# Nanobody Variants Against a Bacterial HPr Family Phosphocarrier Protein

The target was a bacterial HPr family phosphocarrier protein.

Target sequence: MDAAETTLEIKNRLGLHLRAASTLAQALRQFSSAVTLSNGAQQVNARSVTSLMMLGAGQGTKLKVRAEGSDAQEALSALKSLFESRFGEE

Starting nanobody, numbered sequentially along the chain: QVQLQESGGGLVQAGGSLRLSCAASGYTFSIIKMGWYRQAPGKEREFVAAIFAGGSTDYADSVKGRFTISRDNAKNTVYLQMNSLKPEDTAVYYCAALTLRRGILSRYWGQGTQVTVSS

Co-folded model of the target and the binder:
């Protein structure tokens, strides 16, 4: 079973608020890997919008993203794309 | 909807170079990643290189140091500069784009361009 991990930075102004968290969770519907985000102290399931918002991750926050599953690398690449595109917002 | 058109493939001697181009058209504002994959006869399609909206790049280990991906935003075009080509680089090369629109990720593929490296 593949596992992959990377660090991604929140680049949008509002951070991991409702719309960004929803976009992230919805994007993961296309993948089977389990994905967690961590700010060092807290780890959350990336498919839970409520849990994502509770991280309180604002602009500039660096998050460790871990994926486990057969499509882990593709899931991480897709998430990297979302972060670098600022979740399609400012 | 995004359309991708590859060009630049061909036959080249080992050690030579080629430059592939992929022009994107349609709703290109939604593109958040572009990249290249390749597929040799009888083998699975494999990742080659990607360039992300923020400008960062990733490469497969087998091409690192020999291939360079770049982007011309004004033309909505990505390039793959392939140097020090080897016979094992022979494949159909496909351009791919990942789009984000209204929270939905979609993937688009070009038709592919043949690269053949002779010894």
């Amino acid at each position: 079973m593949d596992a992959a991990e990377t660090t991604l930075e929140i680049k949008n102004r509002l951070g991991l608020h409702l719309r960004a968290a929803s976009t992230l969770a919805q994007a993961l519907r296309q993948f089977s890997s389990a994905v967690t985000l961590s700010n060092g102290a807290q780890q959350v399931n990336a498919r839970s919008v409520t849990s994502l918002m509770m991280l309180g991750a604002g602009q500039g926050t660096k998050l460790k993203v871990r994926a486990e599953g057969s499509d882990a690398q593709e899931a991480l690449s897709a998430l990297k794309s979302l972060f670098e595109s600022r979740f399609g917002e400012e | 909807q995004v359309q991708l058109q590859e060009s630049g493939g061909g036959l080249v001697q080992a050690g030579g170079s080629l430059r592939l181009s992929c022009a994107a058209s349609g709703y290109t504002f939604s593109i958040i990643k572009m990249g290249w994959y390749r597929q040799a006869p009888g083998k699975e399609r494999e990742f080659v290189a990607a360039i992300f909206a923020g400008g960062s790049t990733d490469y497969a280990d087998s091409v690192k140091g020999r291939f360079t991906i770049s982007r011309d935003n004004a033309k909505n075009t990505v390039y793959l500069q392939m140097n020090s080509l080897k016979p094992e680089d022979t494949a159909v090369y496909y351009c791919a784009a990942l789009t984000l629109r209204r929270g939905i990720l979609s993937r688009y593929w070009g038709q592919g361009t043949q690269v053949t490296v002779s010894s």

All structures were predicted, and each effect reflects a computed interface score rather than a measurement.

## 1. F52S

The CDR2 mutation F52S weakened the modelled interaction. Phe52 had rested against target Lys80, Ser81 and Glu84, a patch along one helix. Serine offered a hydrogen bond to Glu84 in place of that packing, and despite new contacts elsewhere, the neighbouring binder residues Ala53 and Gly54 lost theirs. A small hydroxyl group probably could not replace the surface covered by the ring. The starting design remained the parent sequence.

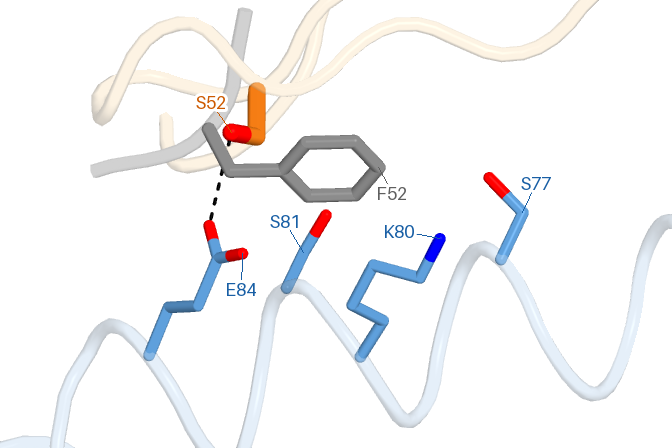
F52S, with the old side chain in gray, the new one in orange and target Ser77, Lys80, Ser81 and Glu84 in blue. Here and below, any dashes link polar atoms that lie close in one sampled model; the discussion ignores those that don't recur across predictions.

## 2. I32L/K33H/L98A

I32L/K33H/L98A was superior by the score and became the parent sequence. In CDR1, Leu32 did not retain the packing of isoleucine against target Ser81, Leu82 and Ser85. Where Lys33 had hydrogen-bonded to target Ser77, histidine lay against Ser81 and Glu84 and bonded to Ser85. In CDR3, position 98 only grazed the target before and after. The binder framework also engaged, with Tyr37 bonding to target Ser77 and Arg45 pairing with target Glu74. The gain could not be assigned to any one mutation.

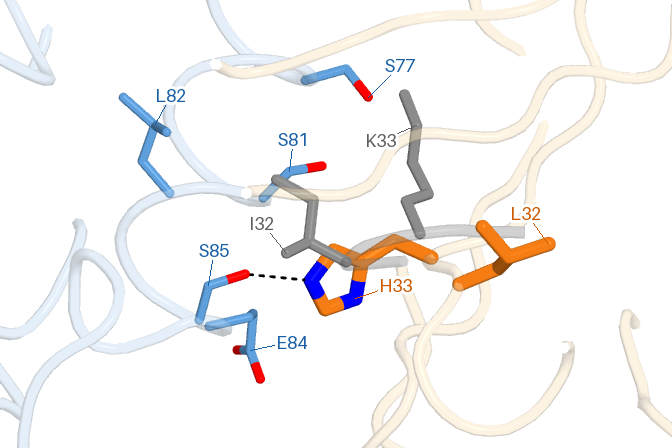
K33H and I32L beside target Ser77, Ser81, Leu82, Glu84 and Ser85.

## 3. A98R

With A98R, the modelled interaction grew stronger. Alanine had scarcely reached target Ser81, whereas arginine formed a salt bridge with Glu74, hydrogen-bonded to Ser77 and lay along Ala78 and Ser81. Binder Tyr37 switched its hydrogen bond to Glu74, and binder Arg45 lost its bridge there. Arginine appeared to suit this helix because its long stem could cover small residues while its charged tip reached the carboxylate. The mutation was carried forward.

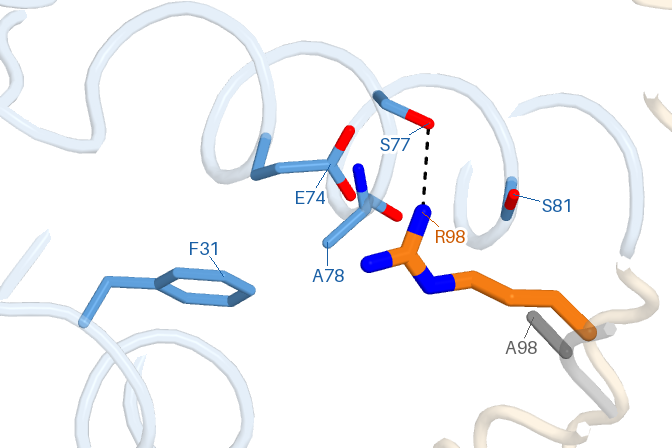
A98R with target Phe31, Glu74, Ser77, Ala78 and Ser81.

## 4. H33K

Returning to lysine through H33K was expected to hurt severely, and the mutation was dropped. His33 had packed against target Ser81 and Glu84 while hydrogen-bonding to Ser85 and the Ser81 backbone. The variant could not be placed reliably on the target. Since lysine had been accommodated in the starting design, its effect seemed to depend on its neighbours. One possibility was that Arg98 now held a positive charge near target Ser77, the lysine's former partner.

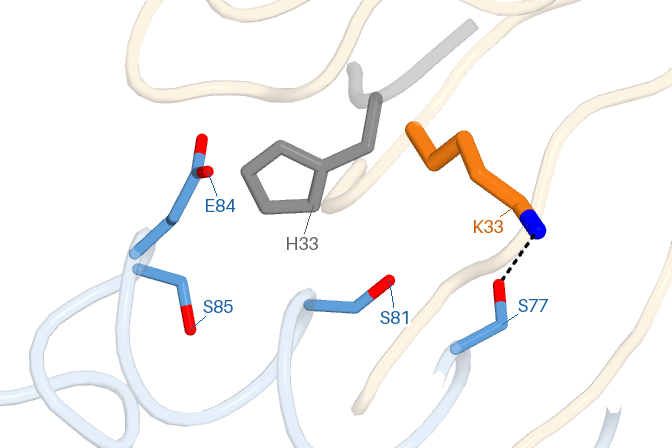
H33K near target Ser77, Ser81, Glu84 and Ser85.

## 5. F52R/L100Y/L105F

The combination F52R/L100Y/L105F was far inferior by the score and was not retained. Besides the Phe52 ring, it replaced two CDR3 leucines. Leu100 had nestled among target Thr23, Leu82, Ser85 and Phe87, while Leu105 had covered target Ala27, Ala78 and Leu82, with its backbone bonded to Gln30. No dependable arrangement emerged for the variant. Larger rings may have overfilled this mostly nonpolar surface, but their effect was inseparable from that of the charge at binder position 52.

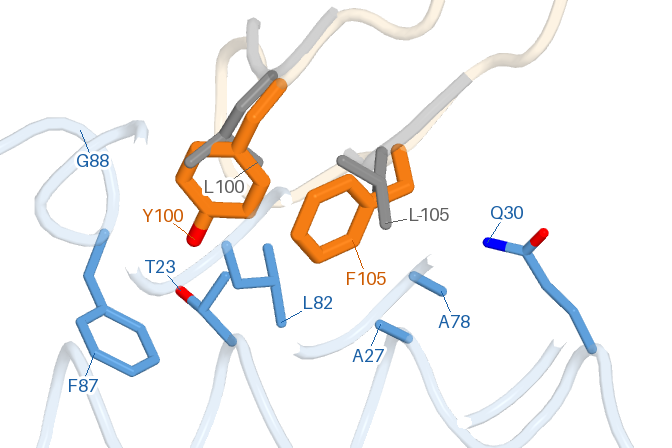
L100Y and L105F laid onto the earlier design's pose, with target Thr23, Ala27, Gln30, Ala78, Leu82 and Phe87.

## 6. F52Y

F52Y left the modelled interaction essentially unchanged. Tyrosine covered target Lys80, Ser81 and Glu84 just as phenylalanine had, and its hydroxyl gained no steady partner. Together with the serine result, this suggested that the useful feature was the flat ring, which can lie across the methylene groups of lysine and glutamate. The parent sequence kept Phe52.

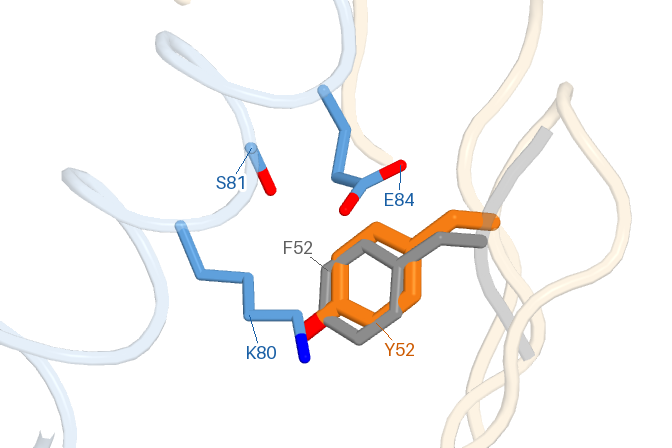
F52Y against target Lys80, Ser81 and Glu84.

## 7. L100R

The modelled interaction became much weaker with L100R. Leucine had occupied the site formed by target Thr23, Leu82, Ser85 and Phe87, but with arginine the complex was too uncertain for contacts to be assigned. A likely reason was the cost of removing water from a charged group beside Leu82 and Phe87, with no acidic partner among the residues leucine had touched. Leu100 stayed.

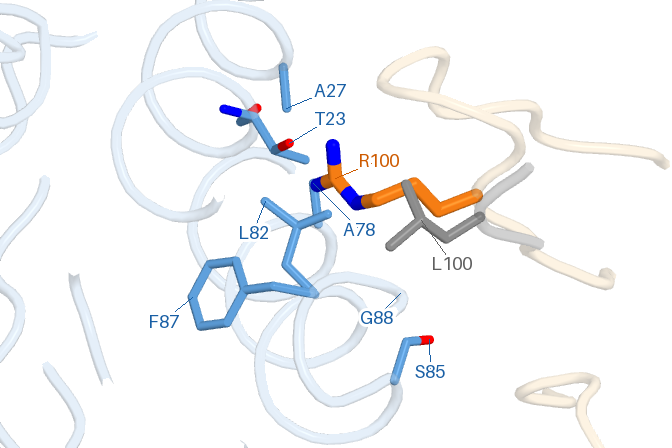
L100R superimposed on the earlier design's pose, near target Thr23, Leu82, Ser85 and Phe87.

## 8. H33Q/F52S/R98Y

Taken together, H33Q/F52S/R98Y were expected to hurt greatly, and the parent sequence stood. All three original side chains had engaged the same target helix, with Arg98 reaching Glu74, Phe52 covering Lys80, Ser81 and Glu84, and His33 extending to Ser85. The prediction settled on no trustworthy placement for the variant. F52S had already been unfavorable alone, and tyrosine could not supply the salt bridge of arginine, but this trial did not resolve the share of each mutation.

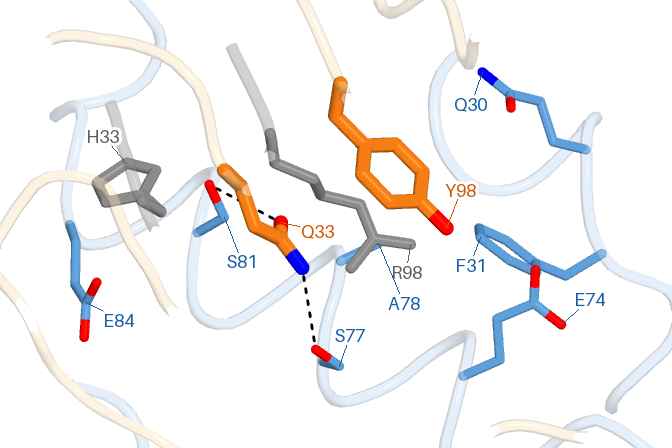
H33Q and R98Y with target Glu74, Ser77, Ala78, Ser81 and Glu84.

## 9. R98Y/L100I/I104R

By the score, the CDR3 variant R98Y/L100I/I104R was markedly inferior, and it was set aside. Tyr98 still lay against target Ala78 and Ser81 but lacked the salt bridge to Glu74 and the hydrogen bond to Ser77. Binder Tyr37 also lost its bond to Glu74. Ile100, which branches closer to the backbone than leucine, kept target Leu82 but no longer reached Thr23, Ser85 or Phe87. Binder position 104 made no lasting contact in either form. Both polar and nonpolar losses plausibly contributed.

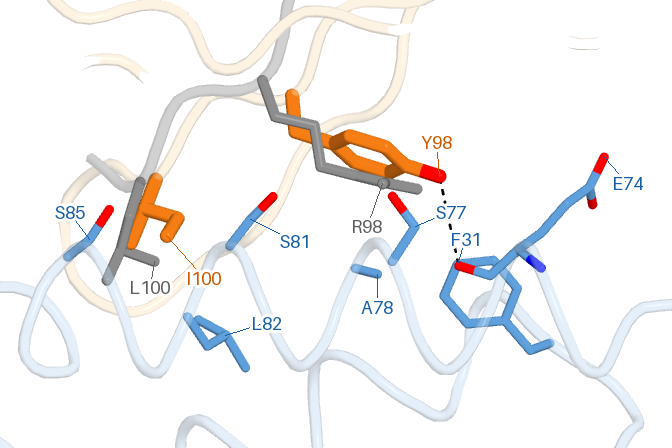
R98Y and L100I alongside target Glu74, Ser77, Ala78, Ser81, Leu82 and Ser85.

## 10. H33Q

On its own, H33Q strengthened the modelled interaction, and it entered the parent sequence. Glutamine gave up the histidine's contacts with target Ser81, Glu84 and Ser85 and hydrogen-bonded to Ser77 instead. Binder Leu32 now settled against target Ser81, Leu82 and Ser85, although binder Arg98 and Leu100 lost packing on Ser81 and Ser85, respectively. The flexible amide may have left room for Leu32 while reaching the serine once contacted by lysine, without bringing a positive charge.

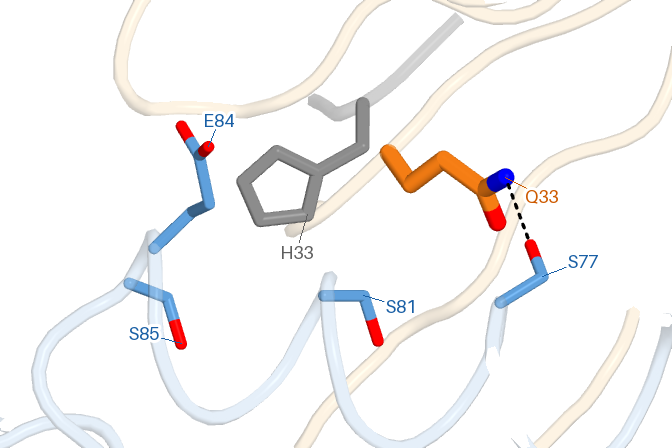
H33Q beside target Ser77, Ser81, Glu84 and Ser85.

## 11. R98S

R98S made the modelled interaction far weaker and was rejected. Arg98 had held target Glu74 through both a salt bridge and a hydrogen bond to its backbone, while resting on Ala78. Serine, presumably too short, maintained no contact. Binder Tyr37 lost its bond to Glu74, and binder Leu105 its packing on Ala78. Framework Arg45 paired with Glu74 again, but a charge supplied from there was apparently a poor substitute.

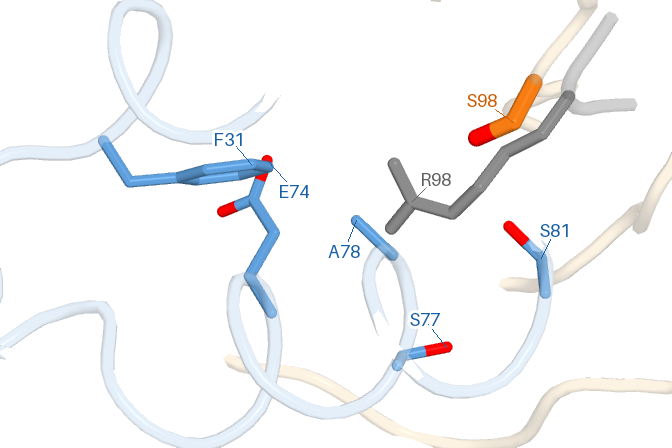
R98S with target Phe31, Glu74, Ser77, Ala78 and Ser81.

## 12. G55N

G55N, in CDR2, was expected neither to help nor to hurt. Glycine had only brushed target Glu84, and asparagine found no consistent partner. The position seemed to lie at the margin of the interface, where an amide could remain in solvent at little cost. The parent sequence retained glycine.

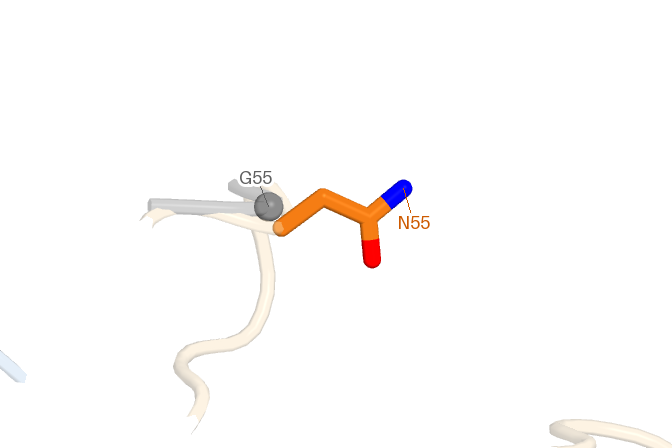
G55N, with no target residue near enough to be drawn.

## 13. D58R

The CDR2 charge reversal D58R proved greatly inferior by the score. Asp58 had formed a salt bridge with target Lys80, and the arginine variant yielded no reliable binding geometry. The simplest inference was that an attractive pair had become a repulsive one, with added bulk beside a lysine that also supported binder Phe52. Aspartate was kept.

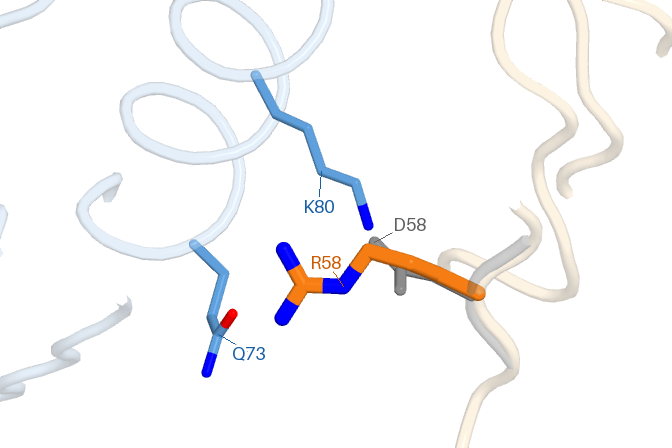
D58R placed on the earlier design's pose, with target Gln73 and Lys80.

## 14. R107K

R107K scored about level with the parent sequence and was not adopted. At this CDR3 position, lysine preserved the salt bridge that arginine had made with target Glu74. A positive charge on a long side chain thus appeared sufficient, with no special need for a guanidinium group. No neutral residue was tested, so the value of the bridge itself remained open.

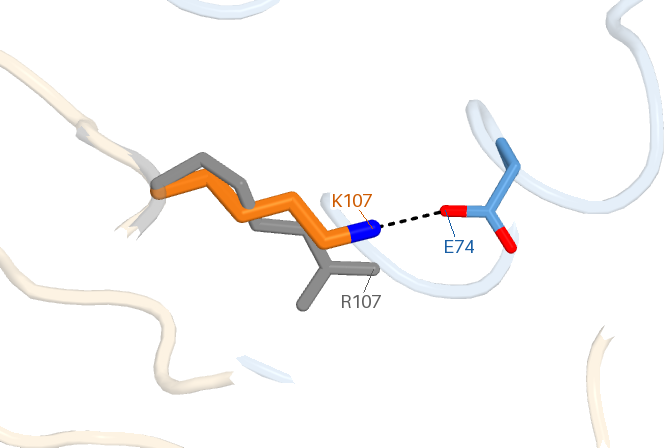
R107K next to target Glu74.

## 15. F52Q

A weaker modelled interaction followed F52Q, so phenylalanine remained. Glutamine still touched target Lys80, Ser81 and Glu84, and it added hydrogen bonds to the Ser77 side chain and the backbone of Ser77 and Ser81. Binder Phe47 gained packing on target Gln73 and Glu74, but binder Leu32 lost its hold on Ser81, Leu82 and Ser85. New hydrogen bonds largely replace existing bonds to water, which may explain why they did not offset the loss of the ring and the CDR1 packing.

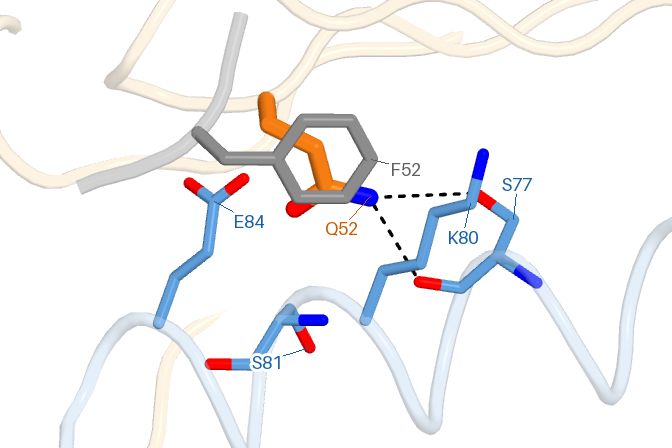
F52Q against target Ser77, Lys80, Ser81 and Glu84.

## 16. I104L

The modelled interaction was about as strong with I104L as without it. Isoleucine at this CDR3 position had made only glancing contact with target Gln26, whereas leucine packed against it. Nonpolar contact with a polar residue at the rim probably offered little benefit. Ile104 remained in the parent sequence.

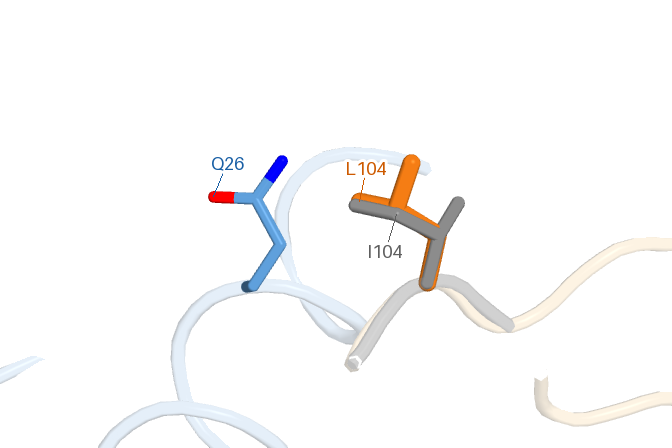
I104L beside target Gln26.

## 17. R98Y

R98Y alone was expected to hurt and was not carried forward. Tyrosine kept the packing on target Ala78 and added Phe31, but it lost the salt bridge and backbone hydrogen bond to Glu74. As with serine, binder Tyr37 lost its bond to Glu74 while framework Arg45 formed a bridge there. The penalty was smaller than for R98S, suggesting that bulk recovered part of the arginine's contribution and that the rest depended on its grip on Glu74.

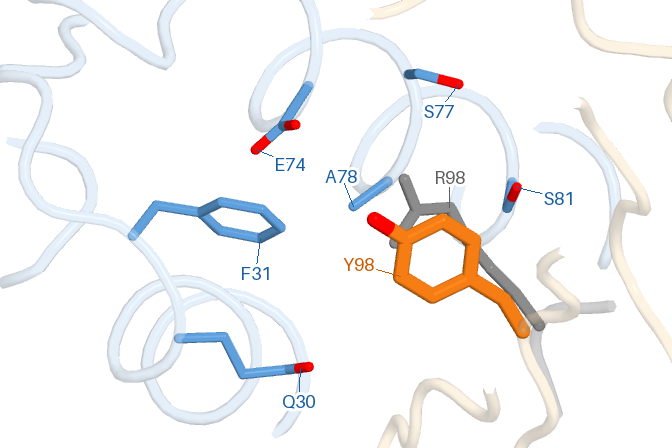
R98Y among target Gln30, Phe31, Glu74, Ser77, Ala78 and Ser81.

## 18. A53Y

A53Y made no appreciable difference by the score, and alanine was retained. Both side chains rested on target Ser85 from this CDR2 position, and the ring acquired no further partner. There appeared to be room for a large residue but little additional surface for it to cover.

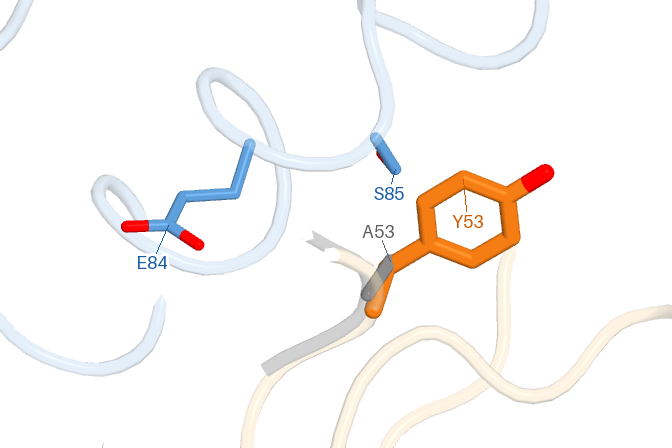
A53Y with target Glu84 and Ser85.

## The final design and the target's preferences

The best design was the variant from trial 10, which differed from the start by I32L/K33Q/L98R. It was far superior to the start by the score, and its interface was predicted with confidence.

Final sequence: QVQLQESGGGLVQAGGSLRLSCAASGYTFSILQMGWYRQAPGKEREFVAAIFAGGSTDYADSVKGRFTISRDNAKNTVYLQMNSLKPEDTAVYYCAARTLRRGILSRYWGQGTQVTVSS

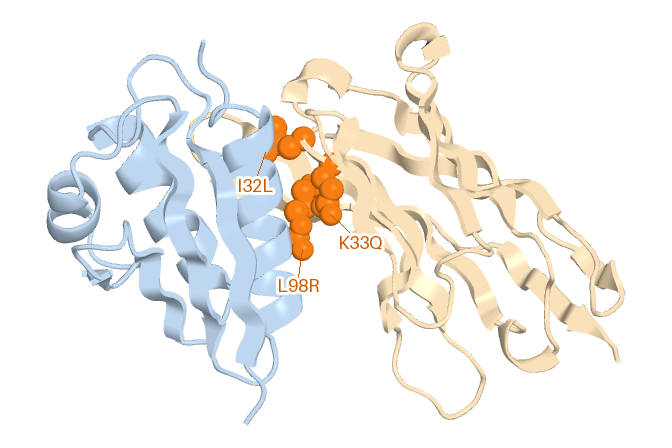
The whole final complex, with the target in pale blue, the binder in pale orange and the side chains that differ from the start as orange spheres.

The predictions favored a binder that complemented the charges along the target helix running through Glu74 to Ser85. Target Glu74 was best served by arginine at binder position 98, accompanied by Tyr37 and either arginine or lysine at 107, while target Lys80 paired with aspartate at binder position 58. Along the same helix, the preferred binder residues were an aromatic ring at 52, lying over target Lys80, Ser81 and Glu84, and a neutral glutamine at 33, bonded to target Ser77. Binder leucines at 32, 100 and 105 surrounded target Leu82, with Leu100 also reaching target Phe87.

The predictions argued against arginine at binder positions 58 and 100, lysine at 33 alongside Arg98, serine or glutamine at 52, and serine or tyrosine at 98. Aromatic residues at 100 and 105 were tested only in an unfavorable combination, so their individual effects were uncertain. The substitutions tested singly at 53, 55 and 104 were tolerated but brought no predicted gain in binding.